The target is an HTH AsnC-type domain-containing protein: MYRDKTDEKILEFLQKDSRESFVEIGKKLKLSESAIRRRVKNMVDNGTIEKFTVQVGEANSTSAIVLVSVDSSIDTSKVSTKLTKLNAVKTVYEITGQYDICVIVRAPNITEINKCIDDLRKIPGVIDTNTVIILKTIT

The starting binder is a nanobody (VHH): EVQLVESGGGLVQAGGSLRLSCAASGSISDIVAMGWYRQAPGKQRVVVASISQFGNIIYSNSVKGRFTISRDNAKNTVYLQMNSLKPEDTAVYYCWLRGPGRLDYWGQGTQVTVSS

Folding the sequences together gives this model.
């Protein structure tokens, strides 16, 4: 997909602060507000910008990485799909190496993490799990 | 080192039953799963049944309702009760054990022959 250097700079500004006004971006790039707005709209329309969203702080919550092994006779993607339906599951990655799936779990406390792990272990095809509690996230 | 010893194979008429046993011995730290695979002549080794450390059981579609896997944790032994046997069940049956780190151990295999 083609993307010119002006669009790349607009994206850099928005990735740093998506509330920055198109007027201010325009001043930095020597473009009118309407030119910035049109470029952003085009990038939304063509999928270069997938969505605008917010990252919410999750104070008083616990996160974990759950590594999952799947029986070789079972299609890993069937297990991955069922994992996405669990309440505390945020992200599911199919991975290589010693494990087949990496699951990011977030819940209010350790007790709820353990309940999620218990439910996960009941999924047909799951034969092993290894849970790593996330102590600190650095961004 | 882990050793897997199968027993219970043999010749049986169609419609009959056999019970396979597999005892695990040696340096076993943790057992992630145990089960049975089979290999018919000229074919790939395929799963028959398995049971995980969490109690999850998987059967191949061809044996569901006819075979039952069970496990005795105290003896590190897995069993396969095979009922309503068919000639297409004829194969070498291998005991399988998964240890930590995706380490697989296999038995020598036991022949099951189902005559018409």
């Amino acid at each position: 997909m083609y993307r010119d250097k002006t669009d790349e700079k607009i994206l850099e500004f928005l990735q740093k602060d998506s509330r920055e006004s198109f007027v201010e971006i325009g001043k930095k790039l020597k473009l009118s507000e309407s030119a910035i707005r049109r470029r952003v709209k085009n990038m939304v329309d063509n999928g270069t910008i997938e969505k605008f969203t917010v990252q919410v702080g999750e104070a008083n919550s616990t996160s974990a990485i759950v590594l999952v092994s799947v029986d070789s006779s079972i299609d890993t993607s069937k297990v991955s799909t069922k994992l996405t339906k669990l309440n505390a599951v945020k992200t599911v990655y199919e991975i290589t190496g010693q494990y087949d799936i990496c699951v990011i779990v977030r819940a209010p406390n350790i007790t709820e993490i353990n309940k999620c792990i218990d439910d996960l272990r009941k999924i047909p095809g799951v034969i092993d799990t290894n849970t790593v509690i996330i102590l600190k996230t650095i961004t | 080192e882990v050793q897997l010893v199968e027993s219970g194979g043999g010749l049986v008429q169609a419609g009959g039953s056999l019970r396979l046993s597999c005892a695990a011995s040696g340096s076993i730290s943790d057992i992630v799963a145990m089960g049975w695979y089979r290999q018919a002549p000229g074919k790939q080794r395929v799963v028959v049944a398995s049971i995980s450390q969490f109690g999850n059981i998987i059967y191949s579609n061809s044996v569901k309702g006819r075979f039952t896997i069970s496990r005795d944790n105290a003896k590190n032994t897995v069993y396969l009760q095979m009922n309503s046997l068919k000639p297409e069940d004829t194969a070498v049956y291998y005991c399988w054990l998964r240890g930590p780190g995706r380490l697989d151990y296999w038995g020598q295999g036991t022949q099951v022959t189902v005559s018409s």

The site takes in target residues V70 to I74, G97 to D100, and R121 to T129, a stretch running from a helix through a loop into a strand. The nanobody's CDR1 and CDR2 meet that strand around I127 and D128, CDR2 and the framework cover the target's D71 loop, and CDR3 reaches target D100. Numbering is sequential along each chain, not Kabat or IMGT. All structures and effects on binding here come from a computational model, not from measurement. Each mutant is made from, and compared with, the template, meaning the best design so far.

## Mutant 1: positions 32 and 54

V to L at position 32, with F to Y at position 54, is favored by the calculation. In CDR2, F54 lies against target R121, I127, D128 and T129. Tyrosine keeps the ring and adds hydrogen bonds to R121 and T129, which plausibly suits this partly polar patch. In CDR1, L32 still touches target D128 but leaves I127. Binder N56 gains contacts along target I123 to G125, while binder Y37 loses its hydrogen bond to target S72. Neither mutation can be credited alone, and both enter the template.

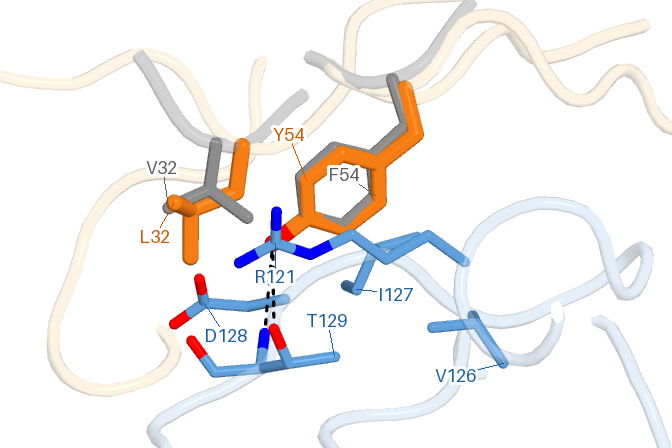
F to Y at position 54 and V to L at position 32, with old side chains gray, new ones orange, and target R121 and V126 to T129 blue. Throughout, dashed lines are the polar contacts of just the one model drawn; the description keeps to bonds found in a majority of the models.

## Mutant 2: position 52

S to F at position 52 is strongly disfavored. This CDR2 serine sits against target I127 and hydrogen-bonds to the backbone of V126. With phenylalanine, the model cannot place the nanobody reliably, probably because a ring does not fit so close to the target's main chain.

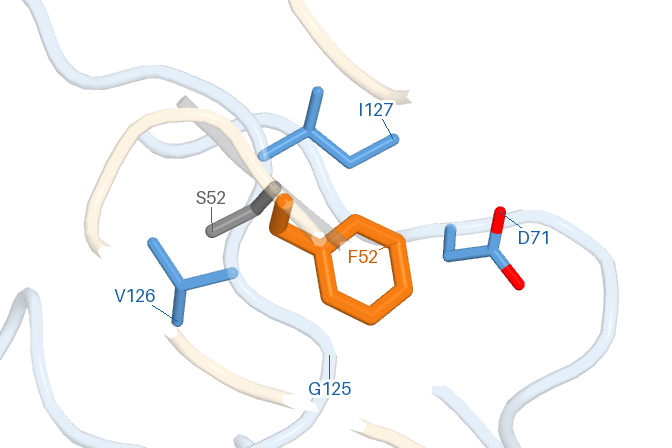
S to F at position 52, with target D71, G125, V126 and I127.

## Mutant 3: positions 32 and 102

Combining L to N at position 32 with R to M at position 102 is heavily disfavored. In the template, L32 rests on target D128, while R102 in CDR3 forms a salt bridge with target D100 and hydrogen-bonds to the backbone of G97 to Y99. Methionine can take over neither of arginine's roles, and asparagine offers less nonpolar surface than leucine. No dependable complex emerges, and either loss could be responsible.

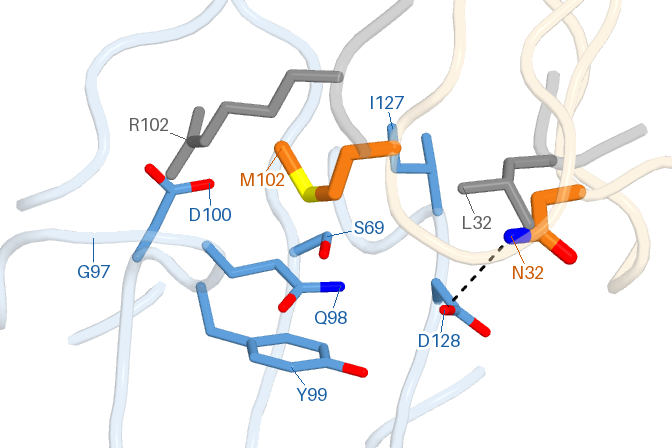
R to M at position 102 and L to N at position 32, with target G97 to D100, I127 and D128.

## Mutant 4: position 50

S to T at position 50 is favored and carried forward. This CDR2 residue keeps its hydrogen bond to target D71 and now also packs against it. The added methyl group likely improves the fit while leaving the hydroxyl available. Elsewhere, binder R102 regains contact with target Q98, and binder Y54 loses its bond to the side chain of target T129.

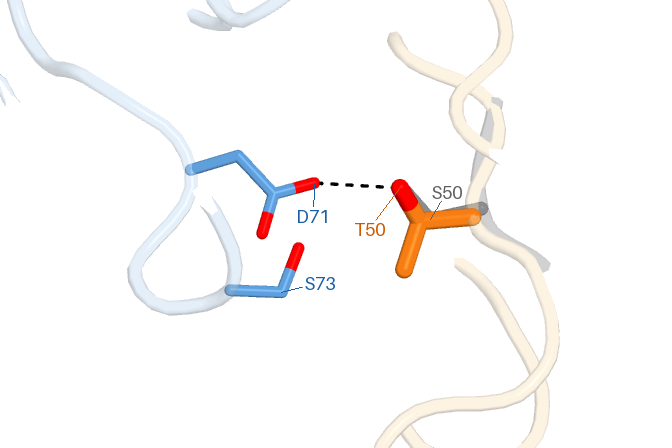
S to T at position 50, beside target D71 and S73.

## Mutant 5: positions 54 and 58

Y to S at position 54 comes with I to L at position 58, and the calculation strongly disfavors the pair. Serine removes the ring that covers target R121 and V126 to D128. Leucine changes the branching of a CDR2 side chain resting on target D71 and I74. The ring is the larger chemical loss, but the mutant has no trustworthy binding geometry and the effects cannot be separated.

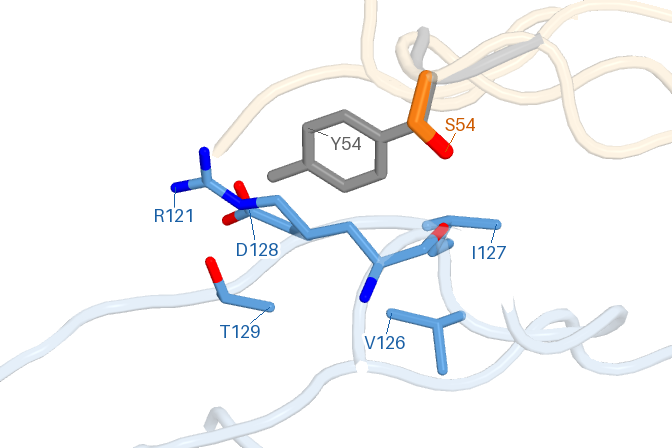
Y to S at position 54, laid onto the template's pose, with target R121 and V126 to T129.

## Mutant 6: position 30

D to K at position 30 is favored. The CDR1 aspartate has no lasting contact with the target, whereas lysine forms a salt bridge with target D128. Replacing a negative charge with a positive one near this acidic residue is the likely benefit. Although binder R102 stops packing against target Q98, K30 joins the template.

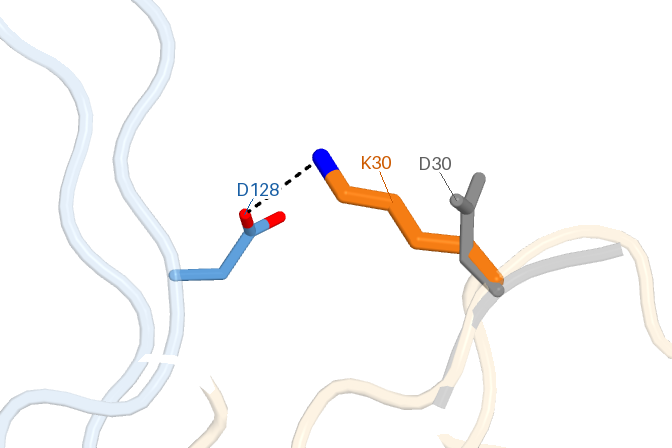
D to K at position 30, with target D128.

## Mutant 7: position 102

With R to N at position 102, the mutant is disfavored. Asparagine hydrogen-bonds to the backbone of target Q98, but gives up arginine's bonds to G97 and Y99 and its salt bridge with D100. This suggests that a short, neutral side chain is a poor substitute for a long, positive one here.

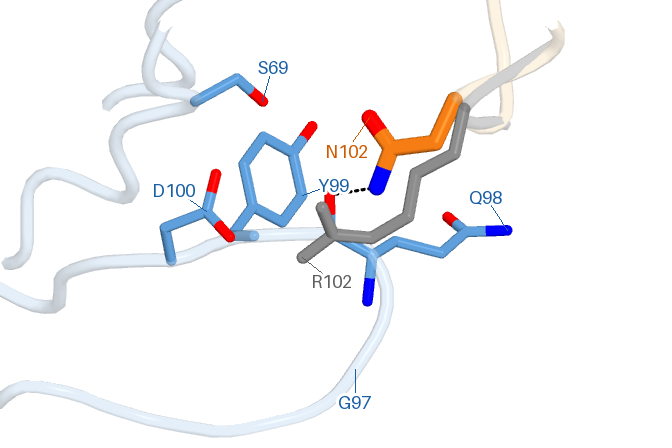
R to N at position 102, with target S69 and G97 to D100.

## Mutant 8: positions 53 and 57

Q to L at position 53 plus I to F at position 57, both in CDR2, is disfavored by a wide margin. Q53 hydrogen-bonds to target D128 and the backbone of I127. Leucine has no amide to do this and makes no stable contact. Position 57 only grazes target P124 before and after, so the lost glutamine is the likelier cause, though this pair does not isolate it.

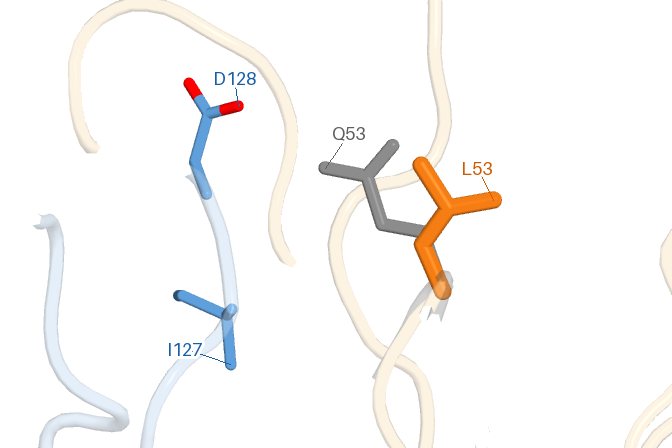
Q to L at position 53, beside target I127 and D128.

## Mutant 9: position 52

S to D at position 52 is strongly disfavored. Serine fits against target I127, but aspartate leaves the model without a convincing complex. It is larger and charged, and burying a carboxylate beside a hydrophobic side chain and backbone carbonyls is probably costly.

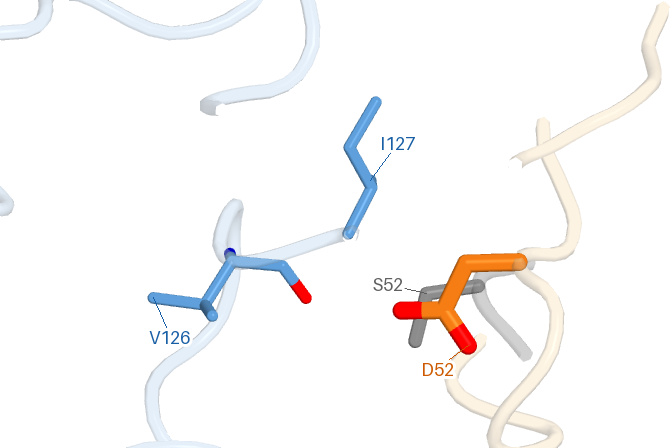
S to D at position 52, with target V126 and I127.

## Mutant 10: position 101

G to Y at position 101 is essentially neutral in the calculation. The CDR3 glycine only brushes target Q98, and tyrosine packs against it, while binder N56 loses its packing with target I123. An added contact does not necessarily improve the prediction, and the template keeps glycine.

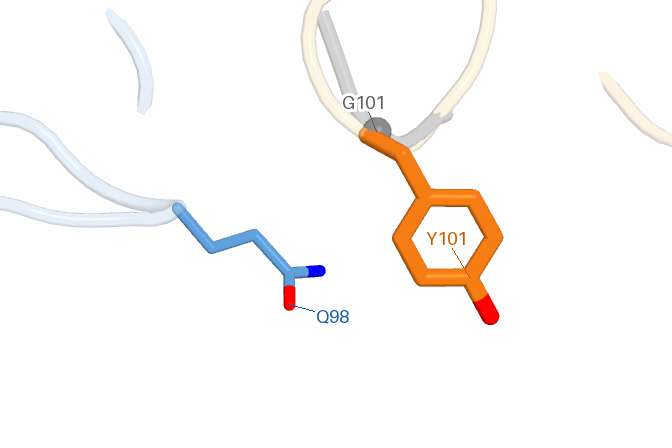
G to Y at position 101, next to target Q98.

## Mutant 11: position 53

Changing Q to Y at position 53 is heavily disfavored. The nanobody no longer has a well-defined placement. Tyrosine can form hydrogen bonds, but its bulky, rigid ring presumably cannot reproduce those that glutamine makes with target I127 and D128. Together with the leucine mutant, this points to a need for a slim polar side chain.

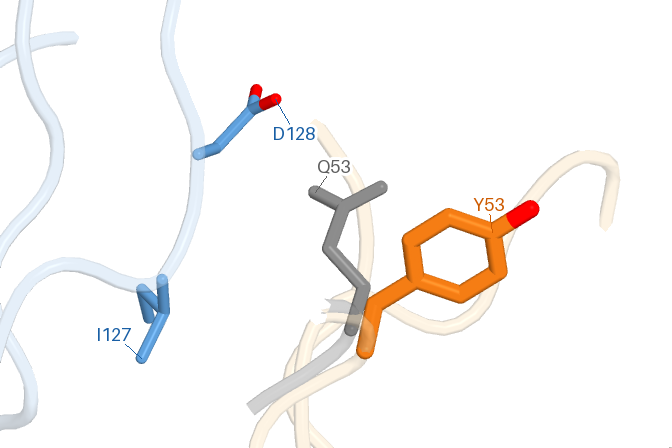
Q to Y at position 53, with target I127 and D128.

## Mutant 12: positions 57 and 102

I to P at position 57, together with R to K at position 102, is favored, and both mutations are kept. Lysine preserves the salt bridge with target D100 and the backbone bond to G97, though not the one to Y99. Proline drops isoleucine's marginal contact with target P124. Binder L32 picks up target I127, while binder N56 loses contacts with target I123 and P124. These changes do not readily explain the gain. Proline may stiffen CDR2, but neither mutation is tested alone.

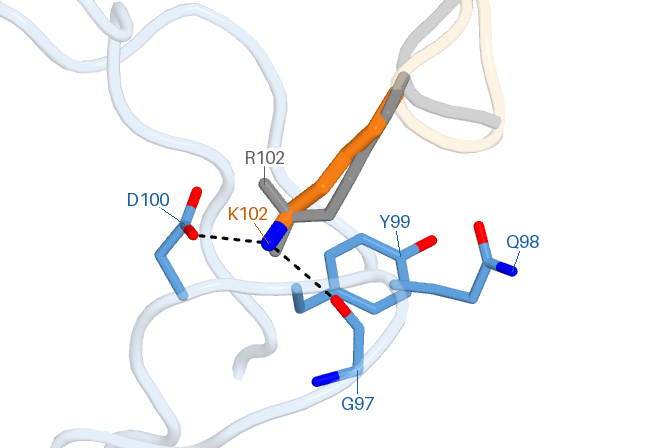
R to K at position 102, with target G97 to D100.

## Mutant 13: positions 52 and 101

S to N at position 52, paired with G to Y at position 101, is strongly disfavored. Asparagine stays against target I127 and adds a hydrogen bond to the backbone of V126, and Y101 again meets target Q98. However, binder Y54 loses its contact with I127. Since Y101 alone is neutral on the previous template, suspicion falls on N52, whose extra bulk may disturb how CDR2 sits.

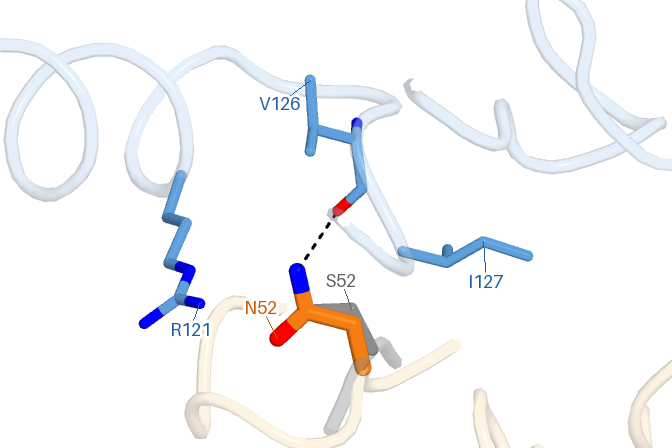
S to N at position 52, with target R121, V126 and I127.

## Mutant 14: positions 50 and 96

T to I at position 50 and W to E at position 96 give a mutant that the calculation sharply disfavors. Isoleucine still touches target D71 but cannot hydrogen-bond to it. In CDR3, W96 only skims target D71 and S72, whereas glutamate puts a negative charge close to D71. Binder I58 also loses contact with that aspartate, and binder K102 loses its bond to target G97. Both mutations plausibly make the surroundings of D71 less hospitable.

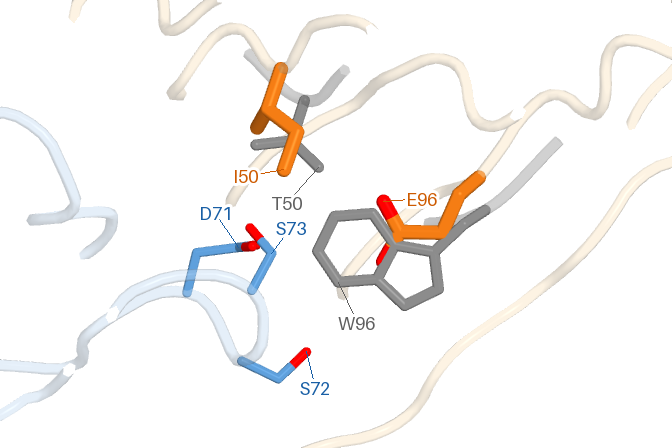
T to I at position 50 and W to E at position 96, with target D71, S72 and S73.

## Mutant 15: positions 32 and 58

L to G at position 32 with I to V at position 58 is strongly disfavored. Both trim nonpolar side chains, L32 from against target I127 and D128, and I58 from against target D71 and I74. Lost packing is a reasonable guess, but the predicted complex is too uncertain to confirm it.

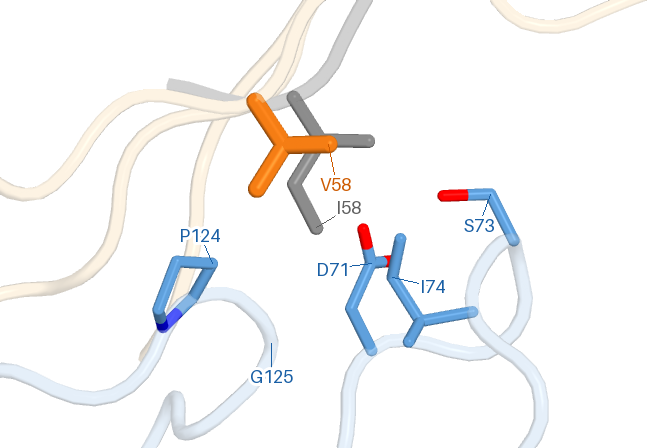
I to V at position 58, with target D71, S73, I74, P124 and G125.

## The resulting design

The best design overall is mutant 12, which the calculation strongly favors over the starting nanobody and models with a confident interface. It carries K30, L32, T50, Y54, P57 and K102.

Its sequence is: EVQLVESGGGLVQAGGSLRLSCAASGSISKILAMGWYRQAPGKQRVVVATISQYGNPIYSNSVKGRFTISRDNAKNTVYLQMNSLKPEDTAVYYCWLRGPGKLDYWGQGTQVTVSS

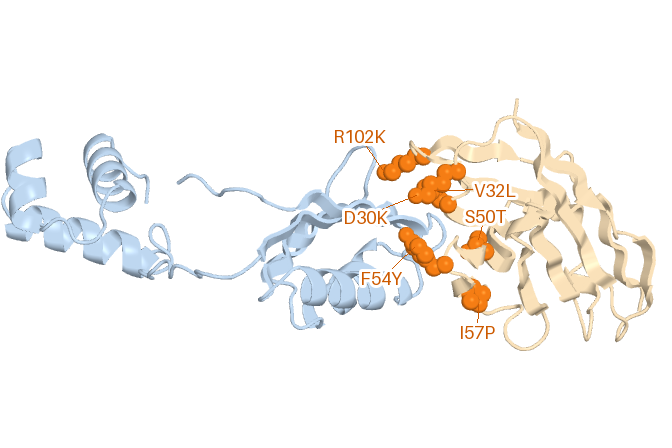
The whole final complex, with the target pale blue, the binder pale orange, and side chains that differ from the start as orange spheres.

The predictions favor a binder that gives the target's aspartates suitable partners: lysine at position 30 and glutamine at 53 for D128, threonine at 50 for D71, and a long, positive side chain at 102 for D100. CDR2 carries much of the interface, with a small serine at 52 against target I127, tyrosine at 54 spanning target R121 and the strand, and asparagine at 56 bonding to the R121 backbone. Leucine at 32 and isoleucine at 58 supply nonpolar packing, although the evidence for them, as for binder Y54 and P57, comes only from paired mutations.

The predictions argue against enlarging or charging binder position 52, putting a hydrophobic or aromatic residue at 53, and removing the charge at 102. Paired mutations also caution against shrinking positions 32, 54 and 58, losing the hydroxyl at 50, or placing an acidic residue near target D71.